The target was a bacterial multi-ubiquitin domain-containing protein.

Target sequence: MTKMHEIYRVQVDGQAHTVNDPMITGAQLLDVVVKRPPDEFLVFQVLRSGQMEEIRPDETVDLREPGIEKFITFKSDRSFRFVIDGRRFEWGAPLITGLKLKQLAGVDPQTYGVWLEVRGGEDRPVENTETVDLTAPGVERFFTGKKTTTEG

Starting minibinder sequence: SEMTKEEVKQRLLAYAKQLAKDSPKYKEKFLNIAESVFDLVYDRFKKTMSLEETLANLEEIISNVVKVFAEDDQ

Modelled complex:
């Protein structure tokens, strides 16, 4: 019947839409609601808890996963900037967790730590569930390192 | 004239309570959504737009998210 084989439902900005590929990027979600260019907009997945997680334009989500299908978008830049292990990142939310920092760094959250560099003081370890506030002026700097623990 | 950050938050929570009047079983979820939206975007919007524009955008986002939850539970 159809050339696209399967149809997947998404909710974007409170309206139902359909897409033909379950592997969809943030940029493709923005295209569904005709918001271009993708660099001028943010996409957030709305979780069942009511929490929101940013989906970057190049980030892919799998709509076959339960609870993935709800998104909001709005015009804004990614004004929150930080550095992890010398690499620059832009982020669309005022807060970021230690878990997300480790995921962006490409390290195992179980065996690696992440630290926030603190001017004039001890670097601050950031636990996986702990948040860092990115709203202050300047660019926060993080580094990762393998934890020195004895594994059982 | 100028609202504080906390006054903006309380106005958003009041807006979420108003949206929940037709769906009282969702009141706590709508409040959680309003708080999440505020925490996520308030400081960003404050940097780039007026307080009036900030409130309008925050309320629009909340309204859009709330509609999605209300429809899915039906």
């Amino acid at each position: 019947m159809t050339k696209m084989h399967e149809i997947y439902r998404v909710q974007v900005d409170g309206q139902a839409h359909t897409v033909n590929d379950p592997m969809i990027t943030g940029a493709q979600l923005l295209d569904v609601v005709v918001k271009r260019p993708p660099d001028e907009f943010l996409v957030f997945q709305v979780l069942r808890s009511g929490q929101m997680e940013e989906i970057r334009p190049d980030e892919t989500v799998d709509l076959r996963e339960p609870g993935i299908e709800k998104f909001i978008t709005f015009k804004s830049d990614r004004s929150f900037r930080f550095v992890i292990d010398g690499r620059r990142f832009e982020w669309g939310a005022p807060l970021i967790t230690g878990l997300k920092l480790k995921q962006l760094a490409g390290v195992d959250p179980q065996t690696y730590g992440v630290w926030l560099e603190v001017r004039g003081g001890e670097d601050r370890p950031v636990e996986n569930t702990e948040t860092v506030d990115l709203t202050a002026p300047g660019v926060e700097r993080f580094f990762t390192g393998k934890k020195t623990t004895t594994e059982g | 004239s100028e609202m504080t950050k906390e006054e903006v938050k309380q106005r958003l929570l009041a807006y979420a309570k108003q949206l929940a009047k037709d769906s009282p079983k969702y009141k706590e979820k709508f409040l959680n959504i309003a708080e999440s939206v505020f925490d996520l975007v308030y400081d960003r919007f404050k940097k780039t737009m007026s307080l009036e524009e900030t409130l309008a955008n925050l309320e629009e986002i909340i309204s859009n998210v709330v509609k999605v939850f209300a429809e899915d539970d039906q």

All structures were modeled rather than measured, so every effect on binding is a prediction.

## Step 1: Positions 40 and 41

Leu40Ile + Val41Ile altered the binder's second helix. The template, meaning the best design so far, had no reliable placement and thus no assignable contacts. The model left binding about unchanged. The variant also lacked a defined pose, and the template was retained.

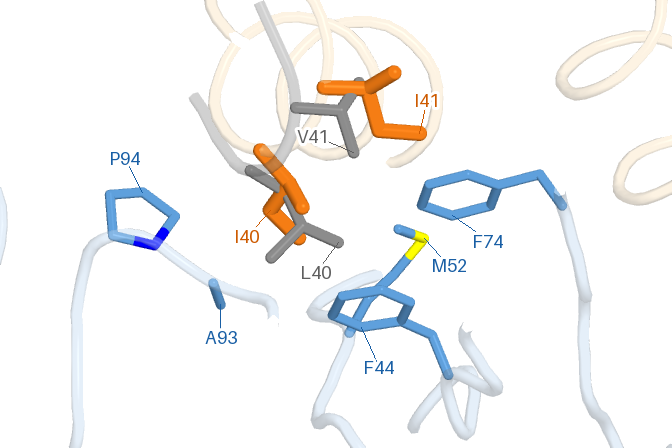
Leu40Ile + Val41Ile near target Phe44, Met52 and Phe74, with old side chains gray, new ones orange and target residues blue. Dashes in these pictures mark polar contacts in a single prediction; a bond that most other predictions lack is treated as absent in the text.

## Step 2: Position 69

Phe69Leu exchanged an aromatic residue in the third helix, also without known contacts, for a smaller aliphatic one. Predicted affinity stayed about the same. The placement remained uncertain, and the replacement was set aside.

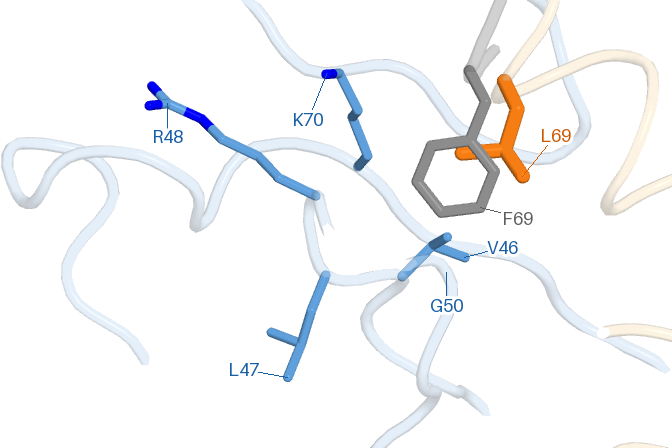
Phe69Leu near target Val46, Leu47 and Arg48.

## Step 3: Positions 68 and 69

Val68Ile + Phe69Leu changed two neighbors on the still unplaced template. Modeled recognition of the target was better, and this variant became the template. A pose emerged, with Ile68 against target Gly14 and Lys70, and Leu69 against target Val46. Since Phe69Leu alone had made no difference, isoleucine's extra carbon probably mattered, alone or together with Leu69.

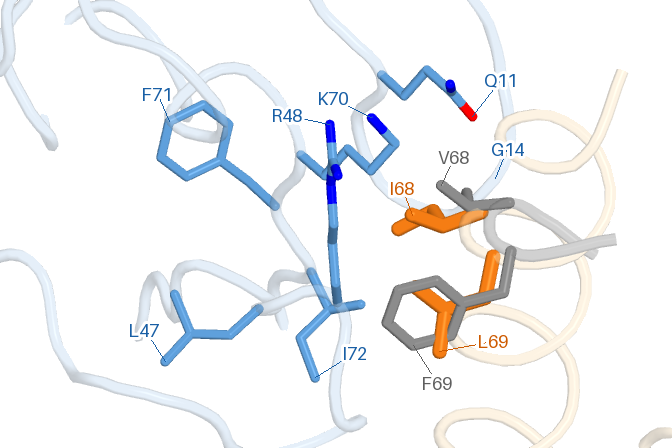
Val68Ile + Phe69Leu near target Gly14, Lys70 and Ile72.

## Step 4: Position 36

Ser36Thr added a methyl group where the second helix grazed target Gly50, Gln51 and Met52. The computed outcome was a decline in binding. Thr36 brushed only Met52, and binder Leu69 lost target Val46, suggesting that a branched side chain fitted poorly beside this strand.

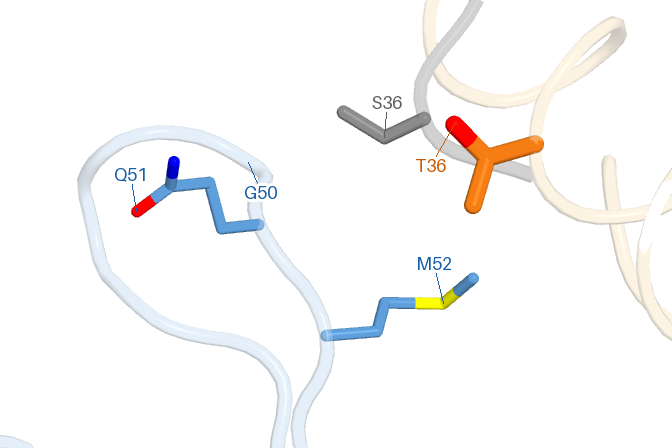
Ser36Thr beside target Gly50, Gln51 and Met52.

## Step 5: Positions 29 and 43

Lys29Arg + Asp43Phe altered the second helix, where Lys29 lightly touched target Arg48 and Asp43 had no lasting partner. The variant's predicted affinity decreased sharply. No reliable pose remained, a loss that the sparse original contacts did not explain.

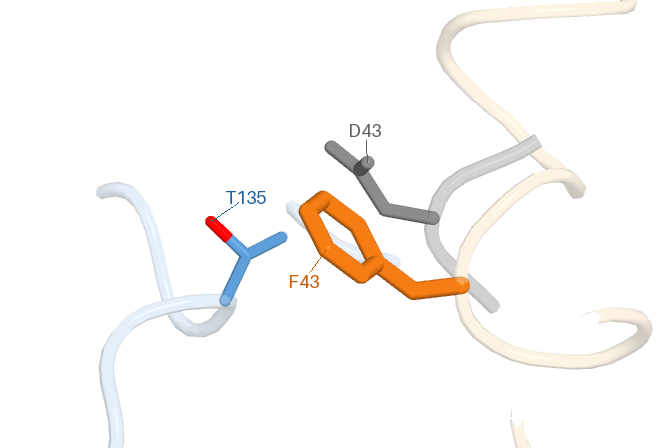
Asp43Phe near target Thr135.

## Step 6: Position 41

Val41Asn put a polar amide in place of a second-helix side chain resting on target Phe74. In the model, it greatly weakened the interface. The binder lost its placement, plausibly because asparagine was costly to bury against an aromatic ring.

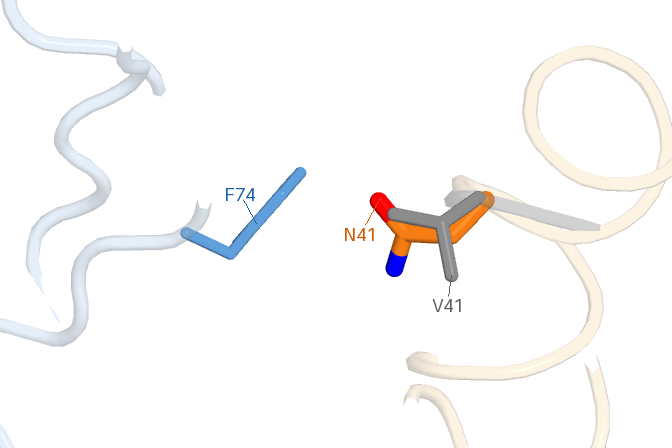
Val41Asn beside target Phe74, with the variant laid onto the template's pose.

## Step 7: Positions 61 and 68

Ile61Phe + Ile68Val changed third-helix residues lying against target Phe74 and against target Gly14 and Lys70, respectively. Predicted affinity went down steeply. The pose dissolved. Phe61 may have been too bulky, but the reversal to Val68, present in the earliest unplaced designs, could have sufficed.

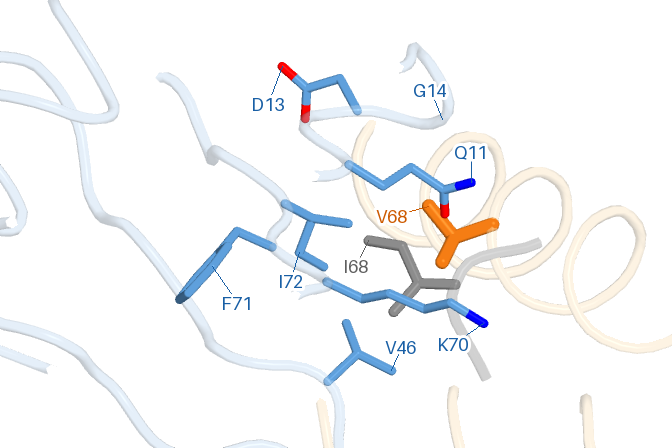
Ile68Val near target Gly14, Val46 and Lys70.

## Step 8: Positions 40 and 45

Leu40Asp + Phe45Arg introduced charges into the second helix, where Leu40 met target Phe44 and Met52, and Phe45 met target Phe74. Computed recognition was poorer. The variant had no dependable pose, probably because this hydrophobic patch could not accommodate one or both charges.

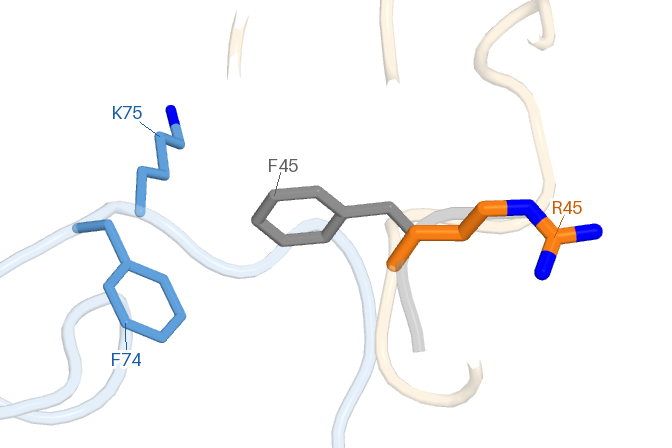
Phe45Arg near target Phe74 and Lys75, with the variant laid onto the template's pose.

## Step 9: Positions 48 and 49

Thr48Ala + Met49Asp changed the end of the second helix and the following loop, neither in steady contact with the target. The predicted result was a decline in binding. The new residues also lacked partners, so contacts offered no explanation.

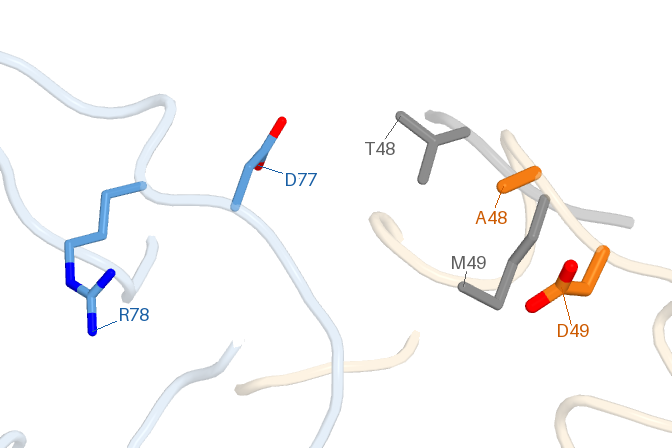
Thr48Ala + Met49Asp near target Asp77 and Arg78.

## Step 10: Positions 44 and 68

Arg44Pro + Ile68Leu removed an arginine hydrogen-bonded to target Ser76 and the Gly92 backbone, and reshaped the residue touching target Gly14 and Lys70. Modeled affinity decreased greatly. No trustworthy pose survived. Proline probably distorted the second helix besides forfeiting those bonds, although Leu68 may have contributed.

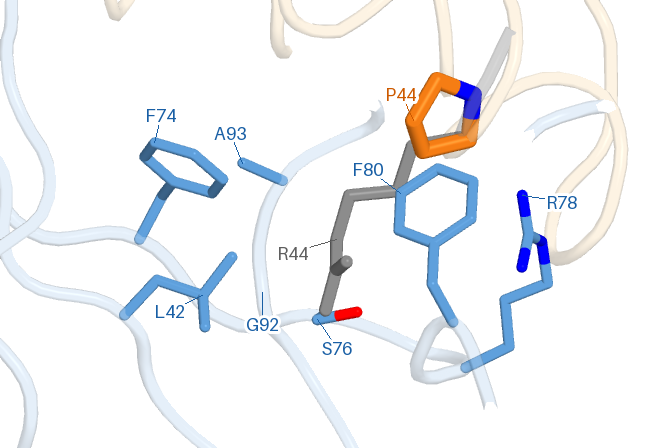
Arg44Pro near target Ser76 and Gly92, with the variant laid onto the template's pose.

## Step 11: Positions 44 and 71

Arg44Ala + Glu71Leu shortened the same arginine and replaced a tail residue that skimmed target Gln11. The model indicated a weaker interface. Ala44 touched target Phe80, while Leu71 found no stable partner. The new packing may not have repaid the lost hydrogen bonds, though the two replacements could not be separated.

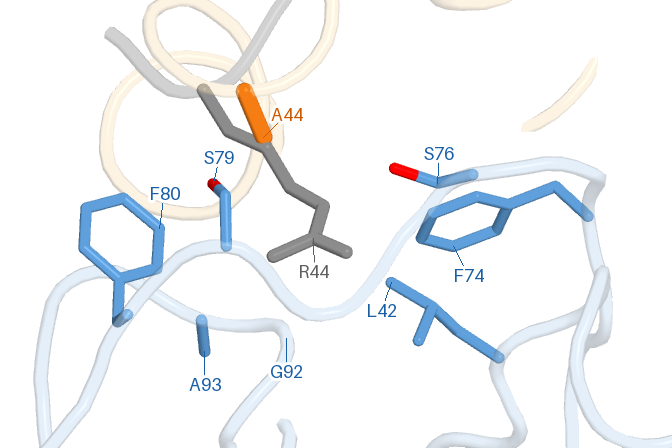
Arg44Ala near target Ser76, Phe80 and Gly92.

## Step 12: Positions 45 and 69

Phe45Asp + Leu69Met changed the residues resting on target Phe74 and Val46, respectively. Predicted affinity fell markedly. The binder could no longer be placed. As in step 8, a charge at position 45 was a plausible cause, but again it was not tested alone.

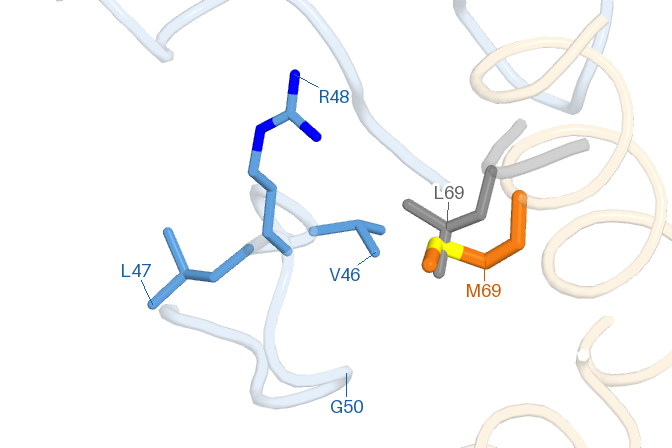
Leu69Met near target Val46 and Arg48.

## Step 13: Position 33

Ile33Ala trimmed a second-helix residue that only glanced off target Gly50. Modeled recognition was far better, and the variant became the template. In a shifted pose, Ala33 formed a backbone-to-backbone hydrogen bond with target Gly50 and packed against Met52. Binder Lys29 and Asn32 settled against target Ser49 and Gly50, and binder Ser36 bonded to the Met52 backbone. The smaller side chain apparently let the helix approach closely, outweighing the loss of binder Val41's contact with Phe74 and binder Arg44's bond to Ser76.

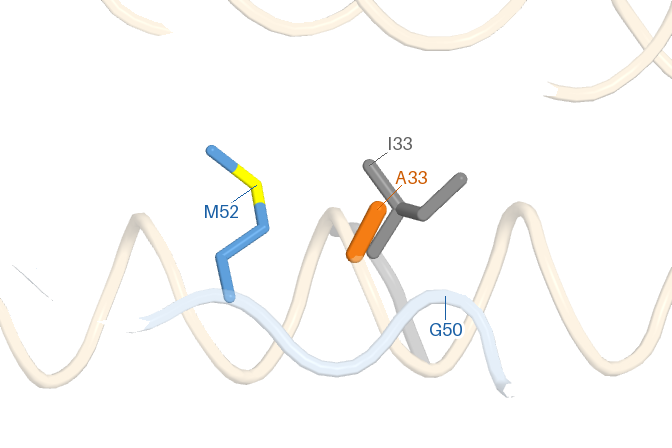
Ile33Ala beside target Gly50 and Met52, with the old binder laid onto the new pose.

## Step 14: Positions 36 and 52

Ser36Asp + Glu52Phe altered the serine against target Gln51 and Met52, and a third-helix glutamate salt-bridged to target Lys100. The computed outcome was a severe decline. Asp36 kept serine's contacts, but Phe52 had none, and the pose moved, separating binder Val37, Leu40 and Phe45 from target Phe44, Glu53 and Leu42, respectively. A charge in the tight space at position 36 may have displaced the helix, although Phe52 could not be excluded.

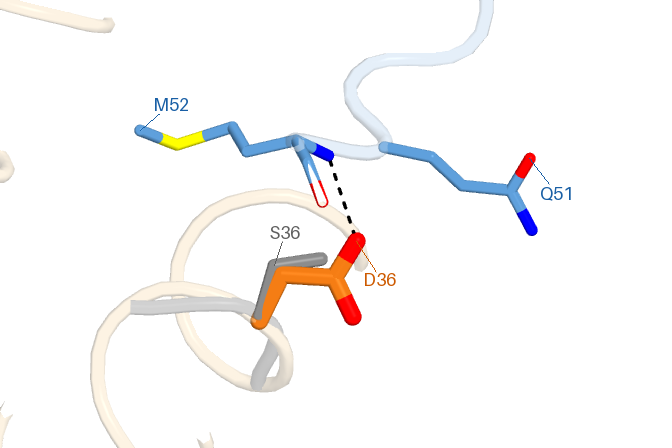
Ser36Asp beside target Gln51 and Met52, with the old binder laid onto the new pose.

## Step 15: Position 71

Glu71Lys reversed the charge of the tail residue grazing target Gln11. Predicted affinity was roughly maintained, and the template stood. Lys71 merely brushed target Gly14, consistent with a tolerant, peripheral position.

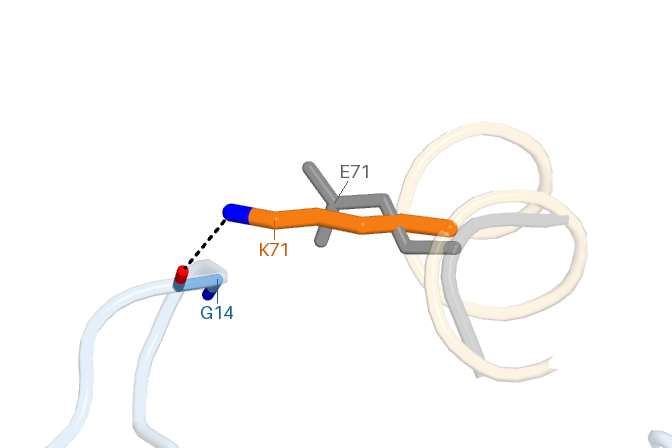
Glu71Lys near target Gly14, with the old binder laid onto the new pose.

## Step 16: Positions 29 and 52

Lys29Ser + Glu52Gln removed a lysine that touched target Ser49 and bonded to the Arg48 backbone, along with the glutamate paired with target Lys100. The model left binding essentially intact, and the template was kept. Ser29 only skimmed the target, Gln52 had no steady partner, and binder Glu53 and Glu60 lost some contacts. The Lys100 salt bridge thus seemed dispensable, and its loss an unlikely sole explanation for step 14.

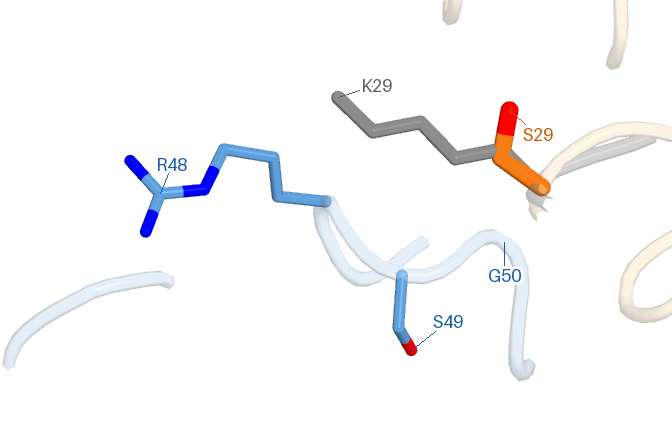
Lys29Ser near target Arg48, Ser49 and Gly50, with the old binder laid onto the new pose.

## Step 17: Positions 48 and 56

Thr48Lys + Ala56Met changed a second-helix residue without lasting contacts and a third-helix alanine that just reached target Ala93. Predicted affinity went up, and the variant became the template. Lys48 stayed free, while Met56 packed against target Trp91. The pose shifted, bringing binder Tyr15 onto target Thr97, Leu99 and Lys100, while binder Glu53 left Trp91 and Gly92, and binder Val65 left Val46. Methionine's long nonpolar chain plausibly suited the indole ring, although its effect was not isolated.

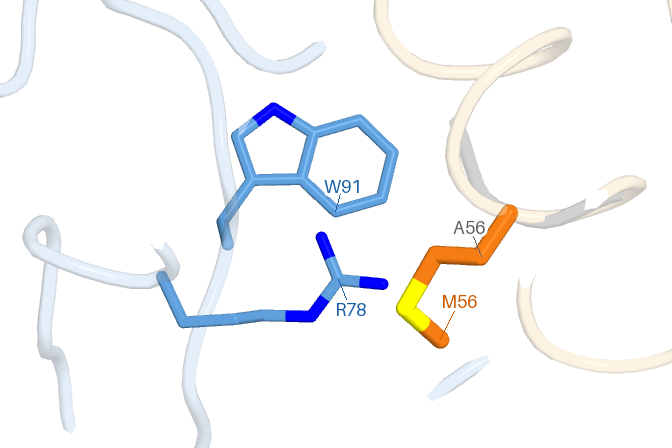
Ala56Met near target Arg78 and Trp91, with the old binder laid onto the new pose.

## What the predictions favored

The best design overall carried Ile33Ala + Thr48Lys + Ala56Met + Val68Ile + Phe69Leu. Its predicted binding far exceeded the starting design's, and its interface was modeled with confidence.

Final sequence: SEMTKEEVKQRLLAYAKQLAKDSPKYKEKFLNAAESVFDLVYDRFKKKMSLEETLMNLEEIISNVVKILAEDDQ

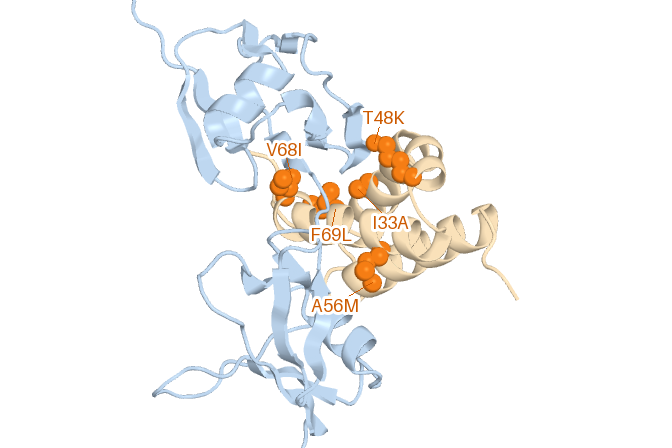
The final complex, with the target pale blue, the binder pale orange and side chains differing from the start as orange spheres.

The predictions favored small residues at binder positions 33 and 36, allowing backbone hydrogen bonds to target Gly50 and Met52. Beside them, hydrophobic Val37, Leu40, Val41, Phe45 and Ile61 covered the target patch formed by Leu42, Phe44, Met52 and Phe74. Binder Ile68 reached target Val46 and Lys70, and Met56 reached Trp91.

Around this core, binder Arg44 paired with target Glu54. Binder Asn57, Glu60 and Asn64 supplied hydrogen bonds, and Tyr15, Gln18 and Leu19 lay against target Leu99, although none of these six was varied.

The predictions disfavored bulk at 33, branching at 36 and a polar residue at 41. On the weaker evidence of paired replacements, they also argued against charge at 36, 40 or 45, removing Arg44, and exchanging Ile61 or Ile68.